# A nanobody against DNA primase

Target, a gammaproteobacterial DNA primase sequence: MAGRIPRVFINDLLARTDIVDLIDARVKLKKQGKNFHACCPFHNEKTPSFTVNGEKQFYHCFGCGAHGNAIDFLMNYDKLEFVETVEELAAMHNLEVPFKQAAAPARSSAIRGKRFIS

Starting binder, a nanobody (VHH): QVQLVESGGGLVQAGGSLRLSCAASGATSSLSSVTWFRQAPGKEREFVAAVSLPGDITTYLPSVKGRFTISRDNAKNTVYLQMSSLKPEDTAVYYCGGIKGGGVPRGRGIDYWGQGTQVTVSS

Numbering runs sequentially along each chain, not by an antibody scheme. All structures and binding effects here come from computation rather than measurement.

The site spans several target strands and an adjoining loop. In the starting model, binder Ser33, Ala50, Ser52, Ile57, Thr59 and Ile99 surround target Phe62. In the binder's CDR2 loop, Pro54 rests on target Phe58 and His67, and Asp56 forms a salt bridge with target Lys56. CDR3 runs along target residues 64 to 67. Each round changes the working design, the best binder so far.

## CDR2 and CDR3 around the target's Phe62 loop

Round 1 tests alanine 50 to tyrosine with arginine 108 to threonine; the predicted effect is detrimental. Binder Ala50 lies against target Phe62, while Arg108 only grazes target Gly63 and Cys64. The variant has no reliable pose. Tyrosine may crowd Phe62, but the two changes cannot be separated, and neither is kept.

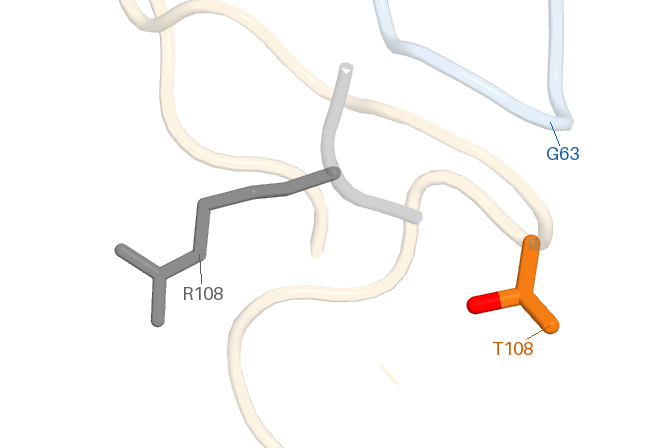
Arginine 108 to threonine, overlaid on the earlier pose near target Gly63, with the old side chain gray, the new one orange and the target blue. Each close-up shows one of several predicted models, with close polar atoms joined by dashes; some don't hold up in repeat predictions, and the text doesn't count them.

Round 2 assesses glycine 103 to arginine; the binder is predicted to far outperform the working design. The glycine makes a backbone hydrogen bond with target His67. Arginine instead lies against the target's helical Asp72 and Met75 and forms a backbone hydrogen bond with Asn76. Its long, positive side chain plausibly suits a methionine beside an acid.

Binder Gly102 now pairs with the backbone of target Gly65 and His67. Binder Asp56 gains packing against target Lys56, while binder Gly55 loses its bond to that lysine. Arg103 joins the working design.

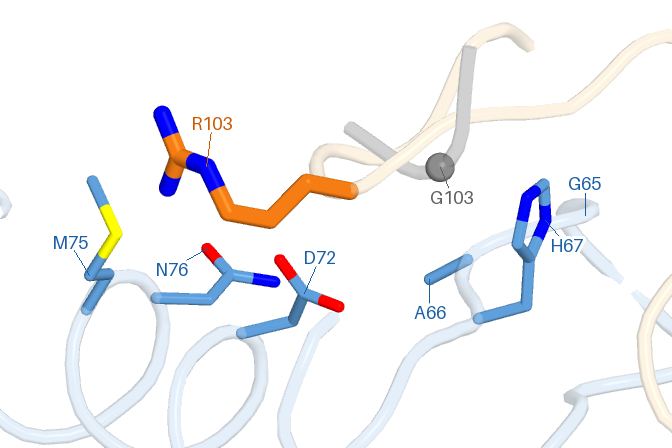
Glycine 103 to arginine, with target His67, Asp72, Met75 and Asn76.

In round 3, the computed binding call for valine 51 to tryptophan with glycine 55 to aspartate is a large loss. Binder Val51 only brushes target Phe62, as Gly55 does target Lys56 and Phe58. The variant cannot be placed with confidence, and such light contacts do not explain why. Both changes are dropped.

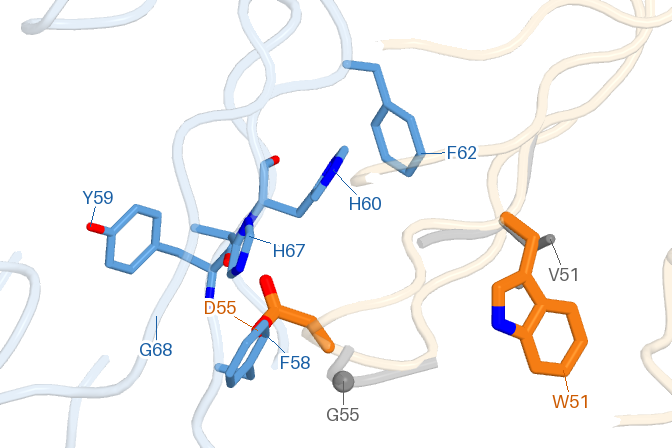
Glycine 55 to aspartate and valine 51 to tryptophan, overlaid on the earlier pose beside target Phe58, His60 and Phe62.

With arginine 108 to tyrosine in round 4, predicted affinity stays about where it was. In the working design, the arginine touches target His43 and hydrogen bonds to the backbone of target Asn44. Tyrosine keeps His43 and trades the bond for packing against target Cys64, perhaps an even exchange. Binder Asp56 also stops packing against target Lys56. Arg108 stays.

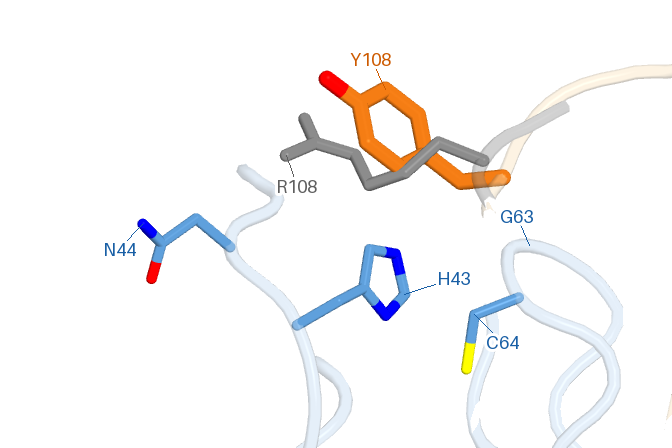
Arginine 108 to tyrosine, with target His43, Asn44, Gly63 and Cys64.

## The target's strands and neighboring helix

Round 5, proline 54 to isoleucine with glycine 102 to leucine, is likely a setback. Isoleucine keeps the proline's contacts with target Phe58 and His67, but leucine loses the glycine's backbone bonds to target Gly65 and His67. At target His60, binder Ser32 loses its bonds while Ser33 and Ser52 gain contacts. The broken backbone pairing is a plausible cause, though not an isolated one. Neither change is kept.

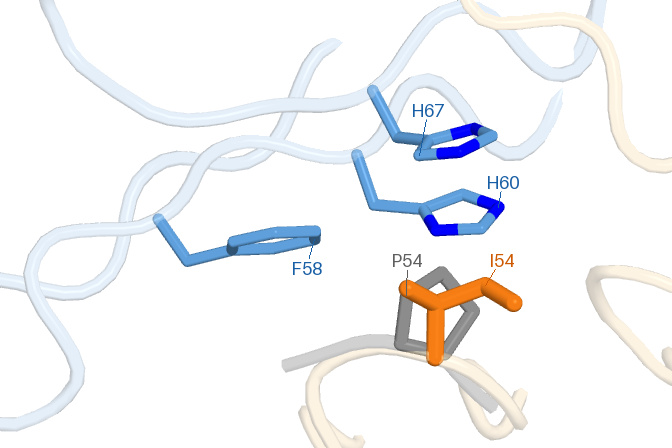
Proline 54 to isoleucine, with target Phe58, His60 and His67.

Round 6 tests threonine 58 to lysine with glycine 107 to arginine; the computed verdict is strongly detrimental. Position 58 keeps its backbone bond to target Asn35, and position 107 still skims target Gly63 and Cys64. However, binder Arg106 loses its backbone bond to Cys64, and binder Asp56 its packing against target Lys56. Replacing Gly107 may distort CDR3. The pair is discarded.

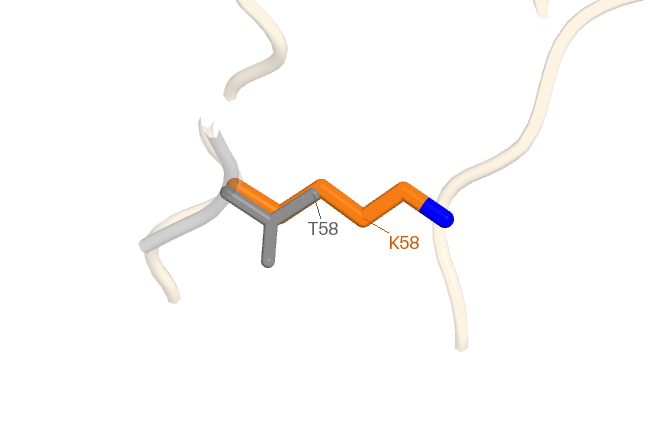
Threonine 58 to lysine, with no target residue close enough to draw.

Round 7 assesses proline 54 to asparagine; the binder is predicted to fall far short of the working design. Proline fits against the rings of target Phe58 and His67, whereas asparagine yields no dependable pose. Since isoleucine preserves those contacts, this spot seems to prefer a nonpolar side chain. Pro54 stays.

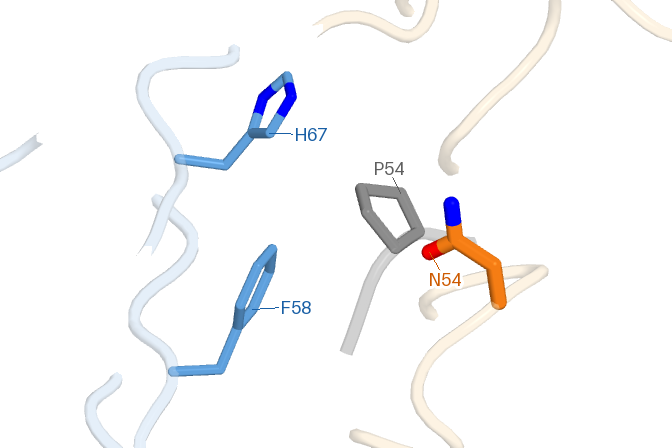
Proline 54 to asparagine, with target Phe58 and His67.

In round 8, the modelled binding call for arginine 103 to threonine is a loss. Threonine retains the contact with target Asp72 and the backbone bond with Asn76, but no longer reaches Met75. Binder Arg106 also loses its backbone bond to target Cys64. Length appears to be part of what arginine offers, and it remains in place.

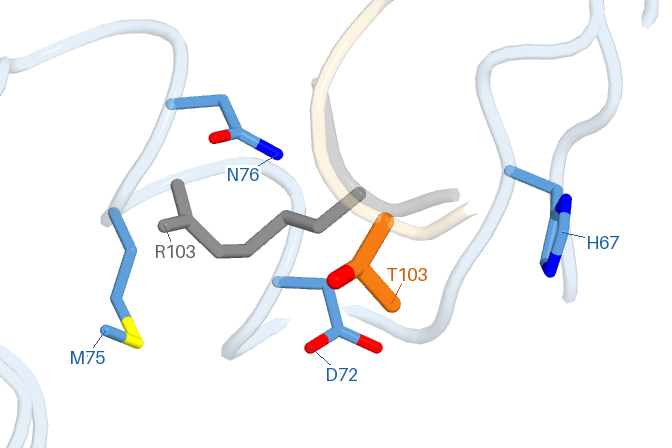
Arginine 103 to threonine, with target His67, Asp72, Met75 and Asn76.

## The binder's loops along target His60 to His67

With threonine 35 to lysine, glycine 102 to phenylalanine and glycine 107 to phenylalanine in round 9, expected affinity falls sharply. Binder Thr35 has no steady target contact, Gly102 pairs with target Gly65 and His67, and Gly107 lies near target Gly63 and Cys64. No convincing pose emerges. Aromatic rings may disrupt CDR3's close approach, although the lysine could also contribute. None is kept.

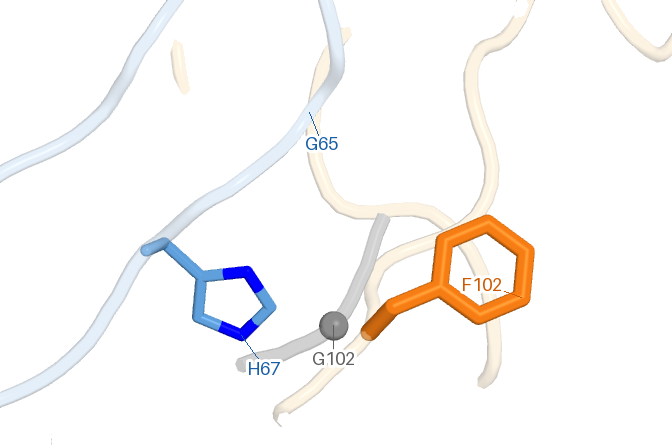
Glycine 102 to phenylalanine, with target Gly65 and His67.

Round 10, serine 52 to tyrosine with isoleucine 99 to leucine, is likely a major setback. Both original residues touch target Phe62, and Ser52 also meets target His60. The variant's placement is uncertain. Tyrosine adds much bulk and leucine none, so crowding at position 52 is the more natural inference. The working design stands.

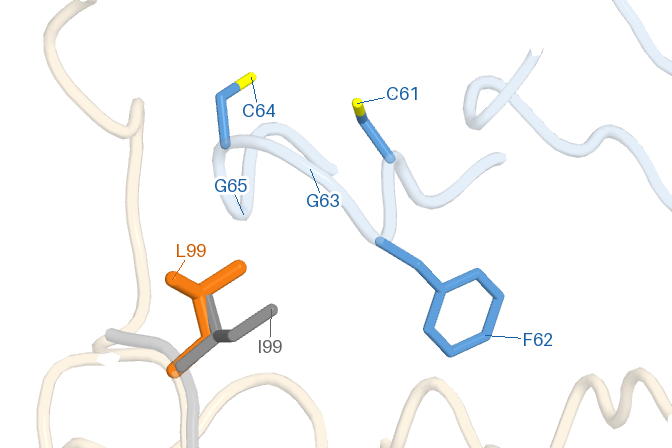
Isoleucine 99 to leucine, overlaid on the earlier pose beside target Cys61 through Gly65.

Round 11 tests proline 54 to threonine with glycine 101 to alanine; the predicted effect is severely detrimental. The proline that lies against target Phe58 and His67 is gone, as is a glycine that grazes target Gly65 and His67, and no trustworthy pose remains. This fits a nonpolar preference at 54, but either change could be responsible. Both are dropped.

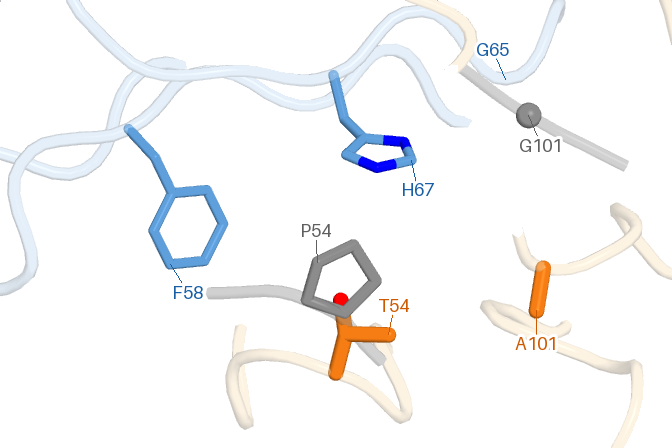
Proline 54 to threonine and glycine 101 to alanine, with target Phe58, Gly65 and His67.

Round 12 assesses valine 51 to aspartate, aspartate 56 to leucine and arginine 103 to alanine; the modelled binder greatly underperforms the working design. The changes remove the charge that pairs with target Lys56 and the side chain that reaches target Asp72 and Met75. They also put an acid at a nonpolar position near target Phe62. The pose is unresolved, no single cause can be assigned, and none is kept.

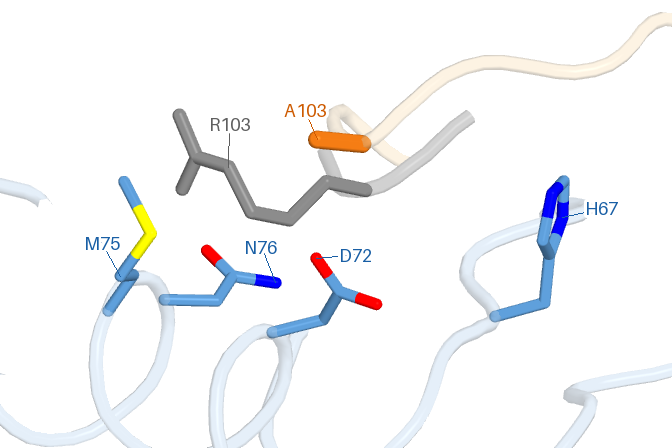
Arginine 103 to alanine, overlaid on the earlier pose beside target Asp72, Met75 and Asn76.

In round 13, the computed binding call for glycine 101 to phenylalanine is a heavy loss. The glycine hardly touches target Gly65 and His67, yet replacing it alone leaves no reliable pose. CDR3 may need its small size or backbone freedom here. Gly101 stays.

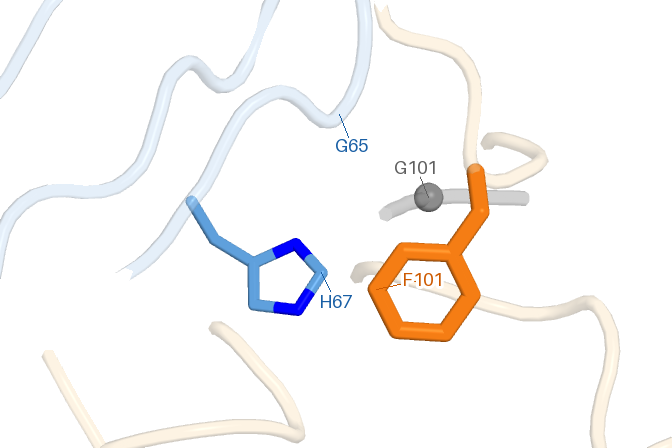
Glycine 101 to phenylalanine, with target Gly65 and His67.

With serine 32 to leucine and valine 51 to alanine in round 14, predicted affinity drops steeply. Binder Ser32 hydrogen bonds to target His60, which leucine's side chain cannot do. Val51 has little contact with target Phe62 and may instead support the nanobody's own fold. The variant has no clear placement to distinguish these explanations, and it is set aside.

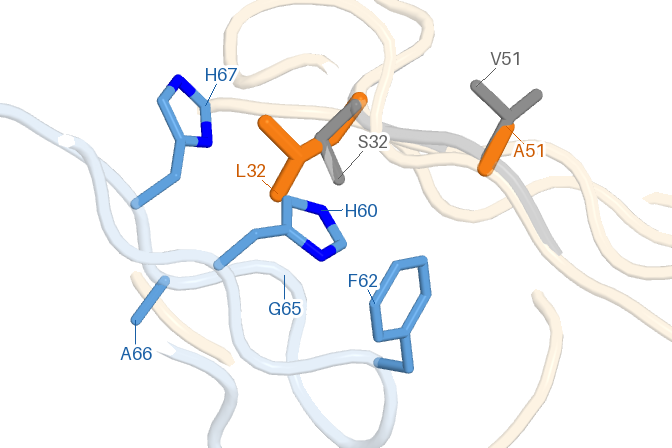
Serine 32 to leucine and valine 51 to alanine, overlaid on the earlier pose beside target His60, Phe62 and His67.

## The rim and center of the site

Round 15, threonine 58 to arginine with proline 105 to glycine, is likely an improvement. Binder Arg58 keeps the backbone bond to target Asn35 but brings a like charge near target Lys56. Gly105 gives up the proline's packing against target Phe42 and Cys64, only brushing Cys64 and Ala66. These contacts do not explain the gain. Both changes enter the working design, with neither credited alone.

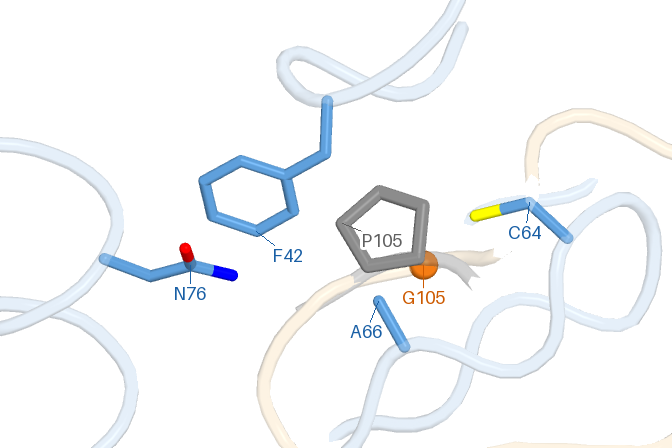
Proline 105 to glycine, with target Phe42, Cys64, Ala66 and Asn76.

Round 16 tests glycine 55 to alanine, threonine 59 to valine and isoleucine 99 to leucine; the computed verdict is beneficial. Ala55 turns a glancing contact with target Phe58 into packing. Val59 and Leu99 both keep target Phe62, the valine adding target Thr51 and the leucine target Gly63, Cys64 and Gly65.

Binder Ser33 and Ser52 gain contacts with target His60 as Ser32 loses its backbone bond there. Binder Asp56 loses its backbone bond to target Lys56, and binder Ile57 leaves target Thr51. Together, the modest nonpolar changes probably improve the fit, and all three are carried forward.

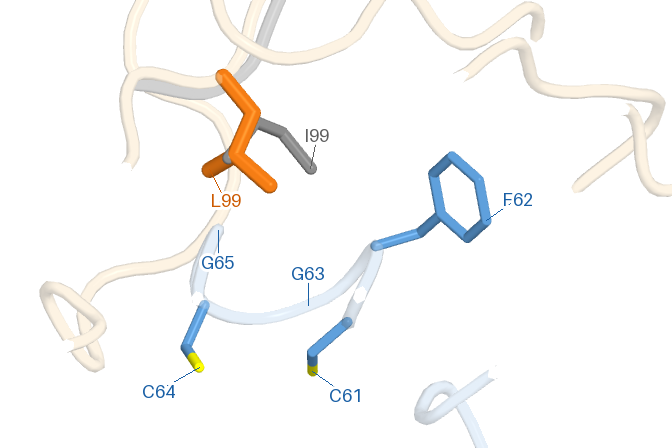
Isoleucine 99 to leucine, with target Cys61 through Gly65.

Round 17 assesses serine 52 to arginine, glycine 101 to serine and glycine 107 to threonine; the binder is predicted to trail the working design badly. Binder Ser52 hydrogen bonds to target His60 and nestles against it and Phe62, while both glycines touch the target only lightly. The variant cannot be positioned reliably. Crowding at 52 or a less pliable CDR3 would each fit earlier rounds. None is kept.

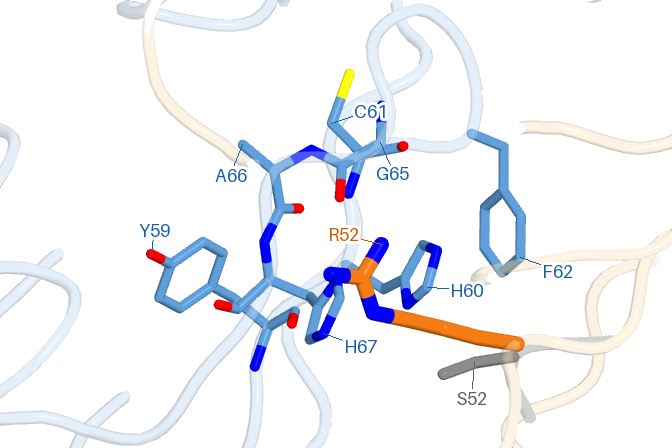
Serine 52 to arginine, overlaid on the earlier pose beside target His60, Phe62 and His67.

## The whole interface

The best design carries Arg103 from round 2, Arg58 and Gly105 from round 15, and Ala55, Val59 and Leu99 from round 16. It is predicted to bind far better than the start, with a confidently modelled interface.

Final binder: QVQLVESGGGLVQAGGSLRLSCAASGATSSLSSVTWFRQAPGKEREFVAAVSLPADIRVYLPSVKGRFTISRDNAKNTVYLQMSSLKPEDTAVYYCGGLKGGRVGRGRGIDYWGQGTQVTVSS

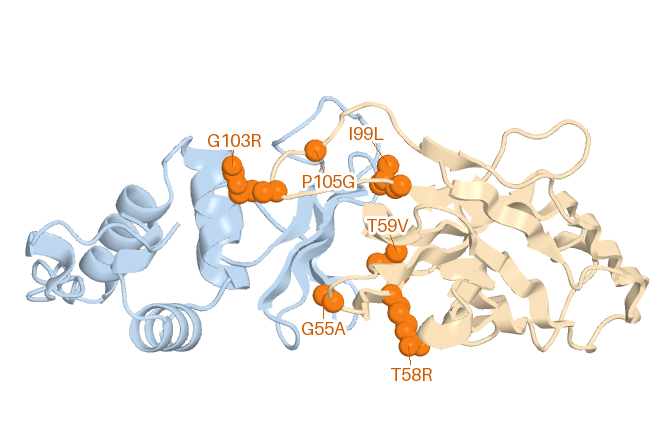
The final complex, with the target pale blue, the binder pale orange and side chains that differ from the start as orange spheres.

The predictions favor small and aliphatic side chains around target Phe62: binder Ser33, Ala50, Ser52, Val59 and Leu99, with Ser52 also hydrogen bonding to target His60. Against target Phe58, they favor the compact nonpolar surface of binder Pro54, Ala55 and Ile57. The clearest single gain is a long, positive arginine at binder position 103, reaching target Asp72 and Met75.

Backbone bonds carry much of the rest, linking binder Gly102 to target Gly65 and His67, binder Arg106 to target Cys64, and binder position 58 to target Asn35. Arg58 and Gly105 are supported only as a pair, and Ala55, Val59 and Leu99 only as a group.

The predictions argue against a polar residue at binder position 54, a bulky one at 101 and a short one at 103. Less directly, because the changes come in combination, they disfavor large residues at 50 and 52 and replacement of Val51, Gly102 or Gly107. Overall, they favor a close, modestly nonpolar fit that keeps glycines 101, 102 and 107 where CDR3 follows the target's backbone.